User: A tyrosine sits on a helix beside a greasy loop at this site on the ubiquinone biosynthesis protein COQ7, the target for a minibinder.

Target sequence: MEKNQRHSKHNYNITIIRPQIVKEDIKLRGEGFDEWKLVTIKKGLRTLHTLELMAQTIYKFQITKESGERNSRLITAMCNEMTHYQDFQIKLYEYGFRPSVLRWAYWIVGFVIGFVSRLLGPKAILKVGIWVETKAVHHYEKLLDTIEWDQDTRKIIEKDQADEFGHIDRWQELLESYSK

Starting binder: MLSREELLEEQLEKLQEDVLSHNQKANRRIAAILALGEKIKNGENVKLYISRVENLFDEYVVEVVFSEPR

Co-folded model of the target and the binder:
Amino acid sequence: MEKNQRHSKHNYNITIIRPQIVKEDIKLRGEGFDEWKLVTIKKGLRTLHTLELMAQTIYKFQITKESGERNSRLITAMCNEMTHYQDFQIKLYEYGFRPSVLRWAYWIVGFVIGFVSRLLGPKAILKVGIWVETKAVHHYEKLLDTIEWDQDTRKIIEKDQADEFGHIDRWQELLESYSK
Amino acid sequence: MLSREELLEEQLEKLQEDVLSHNQKANRRIAAILALGEKIKNGENVKLYISRVENLFDEYVVEVVFSEPR
């Protein structure tokens, strides 16, 4: 069975712009689930939703006015995390849940991490990106392993996790170029 | 008096309308931000404005406005 290192070796591609959601894909979910299962799903979705808000906020405050590859990739990554945020917001609403009000505290954490790393320079920006996405992958894996997701929701979580592996690869590549 | 099934149908239709509207708005904003990223990638001089809280409760949205460099 493959470990986390083996998962990063798969051909994962970042998807930035999503197809338009069709009406038939949107469903009411959670009917017939016991209360414990619903609470567990709610906490999991809120965790992922909140972490995506933090991630996009980190990238937002790392962007500088300079033209170049780093800022282009930061904008692309920020947009990708915005699509992940929307994915989990949709799933929260399909289950009848509301987003966590604590997500705004994580926005502040994201602002601090993003702004401080920007002040520390380009290598710090990239190292923070690798660190954040590595943590995100671990959270995704834990939630996939510990929560019994419906099939559609599980597919979305797995797809969004694959994007995070892609981000790690892109940041590592760019960091190596600065070391040359 | 609405049956249980009819109430669920109304709830589903409202959910579908809300989600589609939010998704279309989000996609337009993302497309605009990506277009700015392409200009930066191609070496164009642009000033990047990253500001806006769309609303307090549902999303914290980055809205990017193109401006001409001075």

How do the two meet?

Expert: The binder's first helix runs from target L28 and I26, past that tyrosine, Y93, to C79 and M82. All structures and binding outcomes here are computed by a model, not measured. Each candidate makes substitutions in the current lead, initially the starting binder.

User: What is the predicted effect of Q11F, I33M and K41R on binding?

Expert: Strongly negative. Binder Q11 originally rests on target L28 and I33 on target C79 and M82, while K41 grazes target S72. The candidate has no reliable pose, so its contacts cannot explain the drop.

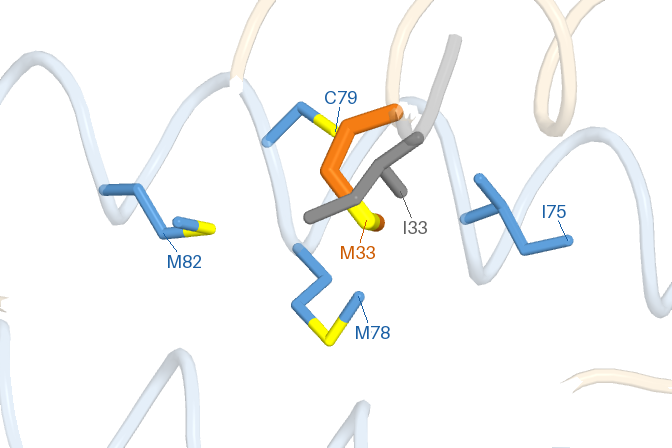
I33M overlaid on the earlier pose near target M78, C79 and M82, with the old side chain gray, the new orange and the target's residues blue. Throughout, dashed lines are the polar contacts of just the one model drawn; the text goes by what most predictions agree on, which may be fewer bonds.

User: Do Q16I, I30V and Y60H favour complex formation?

Expert: It is predicted to be heavily disfavoured, again without a trustworthy pose. Isoleucine cannot make binder Q16's hydrogen bonds to the target backbone at K23 and I26, and valine shortens binder I30, which lies against target C79, M82 and T83. Either could matter.

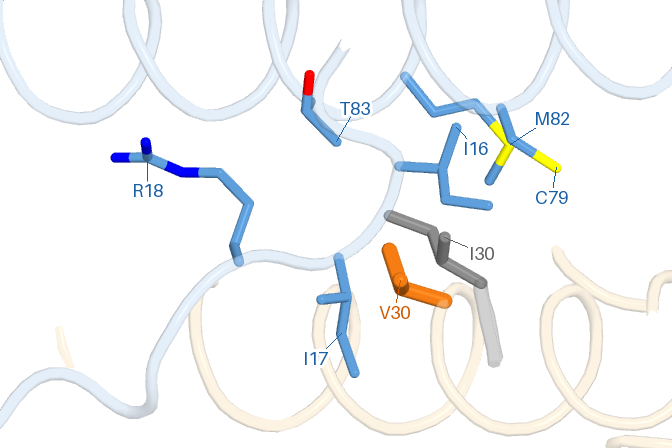
I30V near target C79, M82 and T83.

User: Do Q16E, L34V and Y60E tighten or loosen the modelled complex?

Expert: They loosen it. Binder E16 trades those backbone hydrogen bonds for a salt bridge to target K23. The shorter V34 keeps target I16 but loses I17 and C79, and binder E60 loses a faint contact with target Y85. The new charge pair apparently cannot compensate.

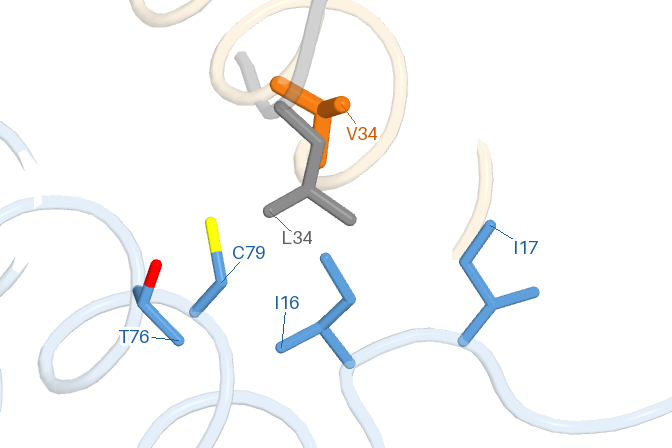
L34V near target I16, I17 and C79.

User: What effect do L8M, Q24E and I33R have?

Expert: Roughly neutral, as predicted, so the lead stays. Binder R33 keeps target C79 and M82 and adds M78, but brings its positive charge near target K60; these may offset each other. Binder M8 and E24 make little or no contact.

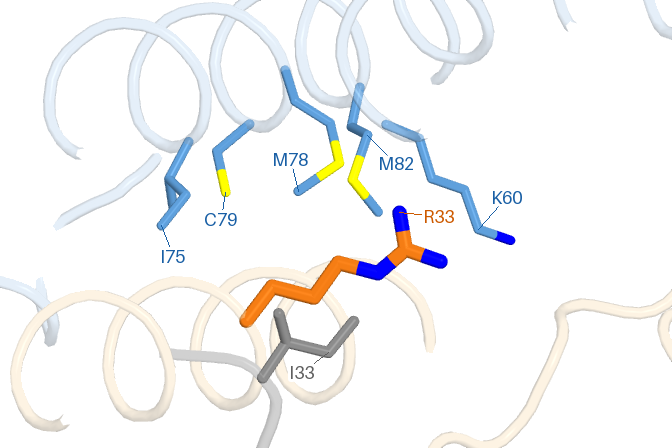
I33R near target K60, M78, C79 and M82.

User: Is association favoured by Q11M, I40L and D58I?

Expert: The model disfavours it. Binder position 11 now only brushes target L28, and position 40 only brushes target K65, S67 and I75. Looser packing may be the cost, with binder I58 merely grazing target K60.

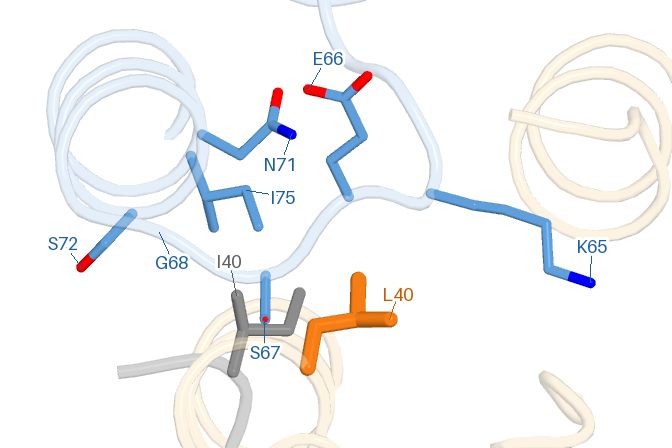
I40L near target K65, S67 and I75.

User: Do R4L, L12I and G37S tighten the complex?

Expert: They loosen it greatly in the model, leaving no dependable pose. In the lead, binder L12 sits against target K27 and L28, while R4 and G37 make only glancing contacts. Isoleucine branches nearer the backbone and might fit poorly, but it is not tested alone.

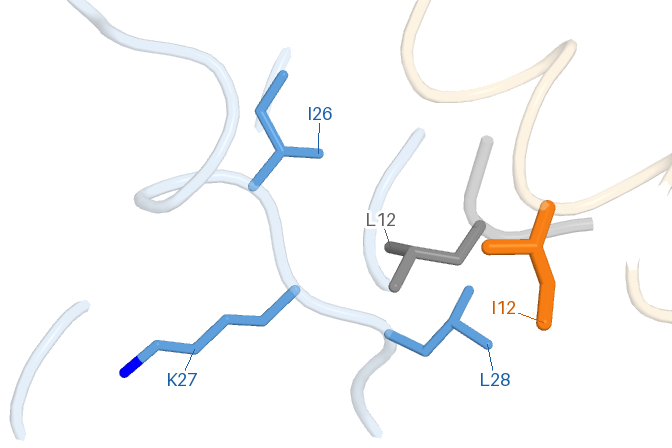
L12I near target I26, K27 and L28.

User: How do L8S, Q11Y and H22L affect binding?

Expert: The prediction is about neutral, and none is kept. Binder Y11 lies on target L28 as glutamine does, so an aromatic ring can fit there, while S8 stays peripheral. Binder L22 reaches target Y93, but the shifted pose loses contacts with target E94 and I17.

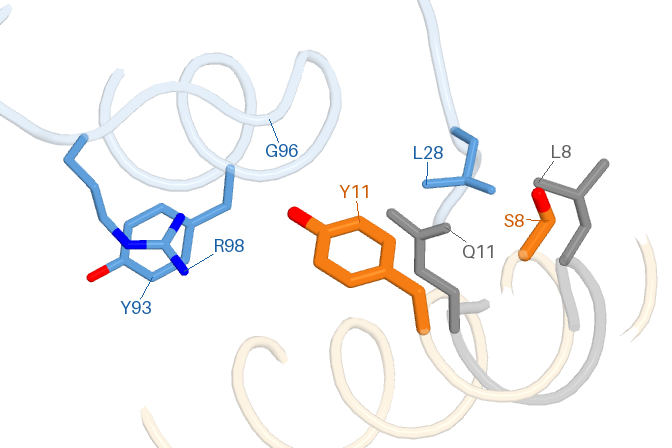
Q11Y and L8S near target L28, Y93 and R98.

User: Do L34Q, D58V and Y60M favour or disfavour the complex?

Expert: Neither; predicted formation hardly changes, and the lead stands. Binder Q34 keeps only target I16, and V58 and M60 have no lasting contact. Gains elsewhere, including a hydrogen bond from binder N23 to target R18, may balance the losses.

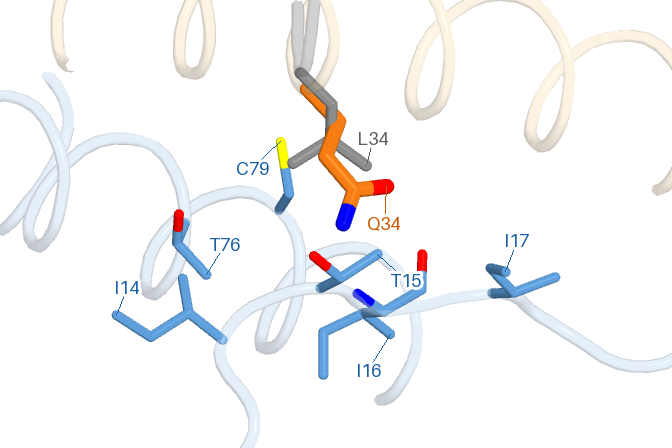
L34Q near target I16, I17 and C79.

User: Is the complex tighter or looser with L8W, L12I and Y60K?

Expert: Far looser, by prediction, with no credible pose. Binder L8 and Y60 have only marginal contacts to lose. L12I recurs, adding to the suspicion that target K27 and L28 suit leucine better, though the bulky W8 or charged K60 on the binder could contribute.

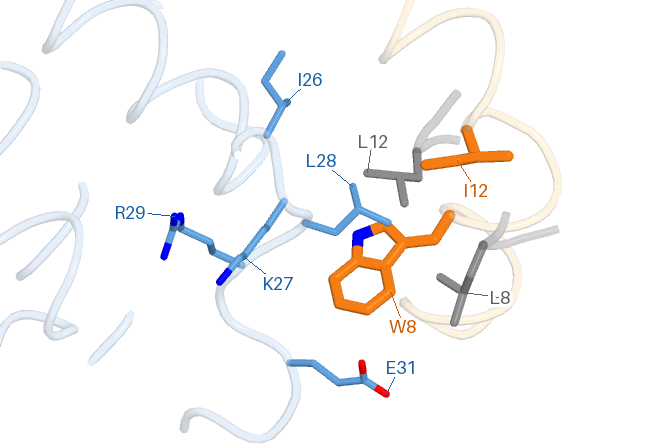
L8W and L12I overlaid on the earlier pose near target K27, L28 and E31.

User: What is the effect of H22I, S67Q and E68G?

Expert: Positive in the model, and this becomes the current lead. Binder H22 only skims target Q86 and Q89, whereas I22 settles against Q89 and Y93, and binder D18 also reaches Y93. The two loop substitutions make almost no contact. Covering the tyrosine with a nonpolar group plausibly helps, but L22 reaches it too in a neutral candidate, so the credit is uncertain.

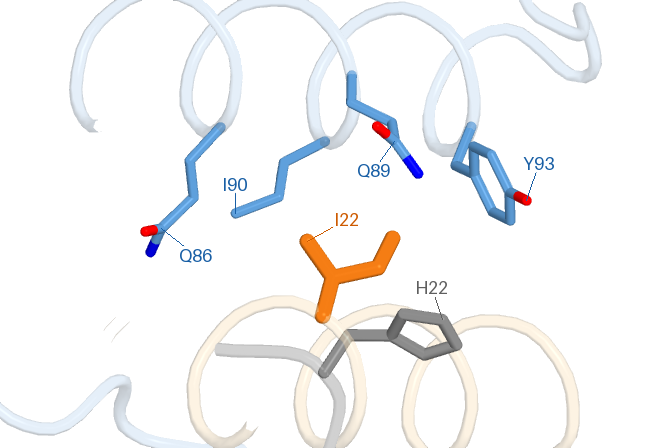
H22I near target Q86, Q89, I90 and Y93.

User: Do N27F, A31F and E59Y favour complex formation?

Expert: It is predicted to be strongly disfavoured, with no reliable pose. Phenylalanine cannot make binder N27's hydrogen bond to the backbone of target R18, and a ring replacing binder A31 might crowd target I17. Binder E59 has only a fleeting contact with target R103 to lose.

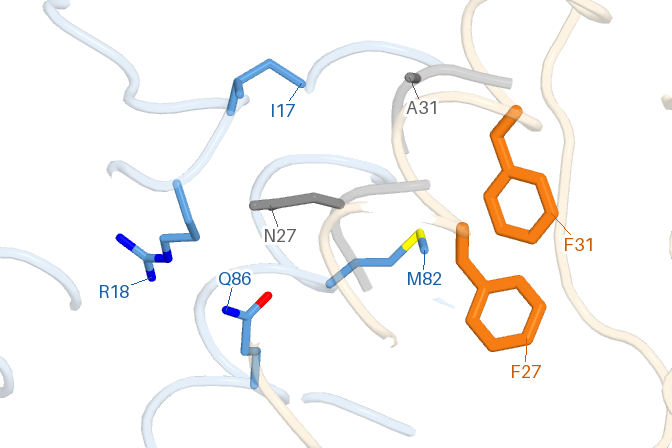
N27F and A31F overlaid on the earlier pose near target I17, R18, M82 and Q86.

User: Do Q11F, D18M and L34H tighten or loosen it?

Expert: They loosen the modelled complex considerably. Binder F11 and M18 retain target L28 and Y93, respectively, but H34 loses target I17 and C79, and binder R4 loses its salt bridge to target E31. Q34 sheds the same contacts in a neutral candidate, so that loss alone cannot explain the drop.

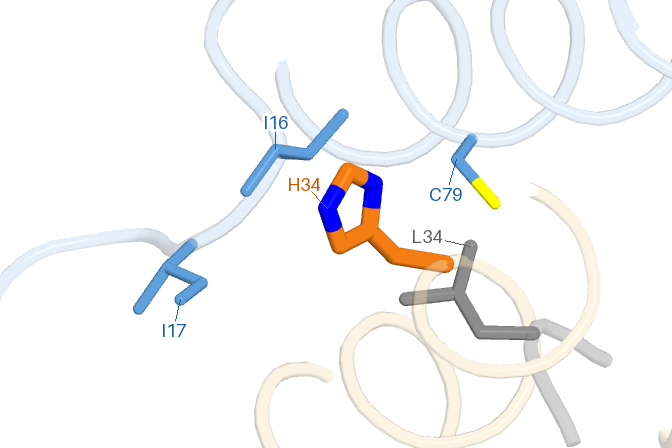
L34H near target I16, I17 and C79.

User: What do L12V, G43D and Y60V do to binding?

Expert: The predicted effect is negative. Binder V12 still meets target L28, and D43 stays off the interface. In this lead binder Y60 rests on target W104, a contact valine loses. Shrinking either side chain may cost buried surface.

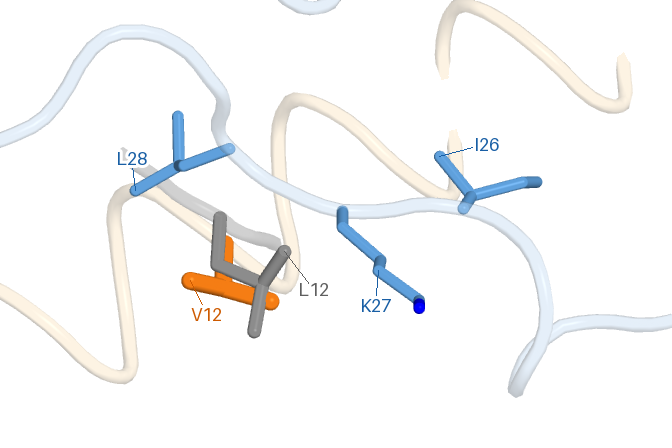
L12V near target I26, K27 and L28.

User: Is association favoured by V19F, L34Y and P69V?

Expert: The model strongly disfavours it and finds no convincing pose. Binder V19 nestles against target I26 and I90, and binder L34 against target I16, I17 and C79. Rings may be too bulky at either spot; binder P69 is peripheral.

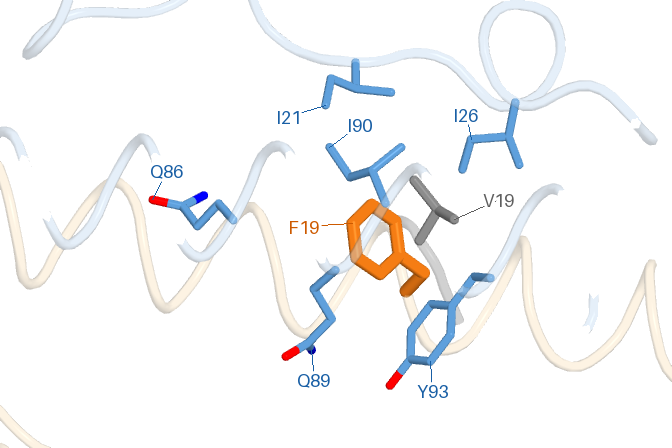
V19F near target I26, I90 and Y93.

User: Do V19L, N23Y and E63D tighten the complex?

Expert: They loosen it in the prediction. Binder Y23 adds packing on target R18 and I90 and hydrogen bonds to target P19 and Q86. However, binder L19 trades target I90 for Y93, binder D63 makes no contact, and binder Q11 and L15 leave target L28. Local gains may come at the expense of the helix's overall seating.

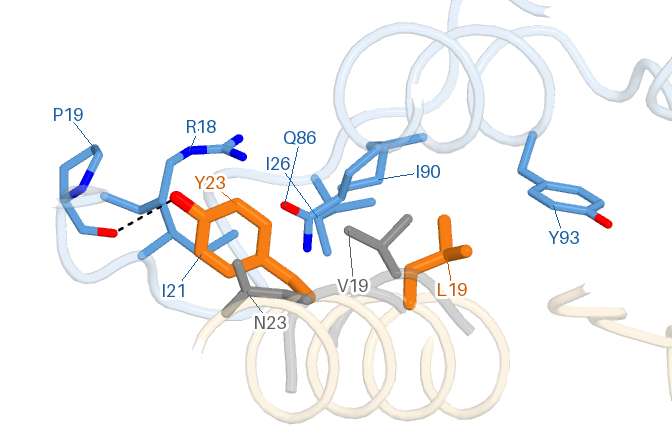
N23Y and V19L near target R18, I21, I26, I90 and Y93.

User: What effect do L8R, E54L and Y60W have?

Expert: Strongly positive, by prediction, making this the current lead. Binder R8 packs against target L28, which leucine only grazes, and takes over from binder R4 in pairing with target E31. Binder L54 lies on target K60 and I63, where glutamate has no stable contact. Binder W60 moves from target W104 to M82 and Y85 and hydrogen bonds to target Q56. These changes plausibly secure both helices, though none is isolated.

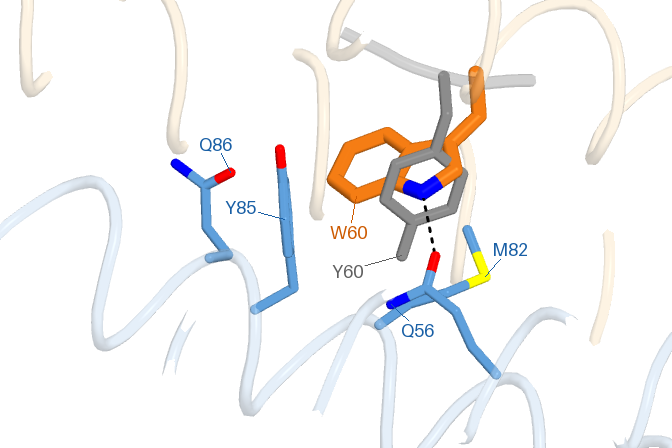
Y60W near target Q56, M82 and Y85, with the old binder overlaid on the new pose.

User: Which design is best overall?

Expert: That one, carrying L8R, H22I, E54L, Y60W, S67Q and E68G. Its interface is confidently modelled, and its predicted binding is far better than the starting binder's.

Final sequence: MLSREELREEQLEKLQEDVLSINQKANRRIAAILALGEKIKNGENVKLYISRVLNLFDEWVVEVVFQGPR

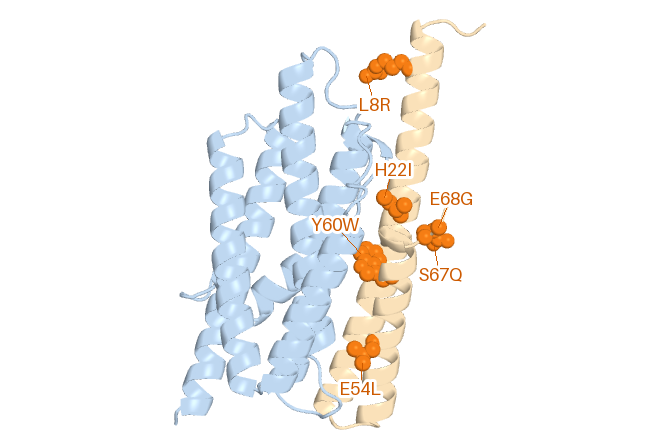
The final complex, with the target pale blue, the binder pale orange and side chains differing from the start as orange spheres.

User: What does this target want from a binder?

Expert: The predictions favour a first helix with aliphatic side chains along its length: L12 and L15 at target L28, V19, L20 and I22 across target I21, I26, I90 and Y93, and I30, I33 and L34 around target C79. Polar partners complement these, with binder R8 at target E31, Q16 at the backbone of target K23, and N23 and N27 at target R18.

On the second helix, they favour nonpolar L54 and F57 near target K60, W60 on target M82 and Y85, and V61, V65 and F66 by target W104 and W107.

Candidates with isoleucine or valine at binder position 12, rings at 19, 27, 31 or 34, or a replacement for Q16 all fare worse in the model. Those are the changes to avoid, with the caveat that each is tried only alongside other substitutions.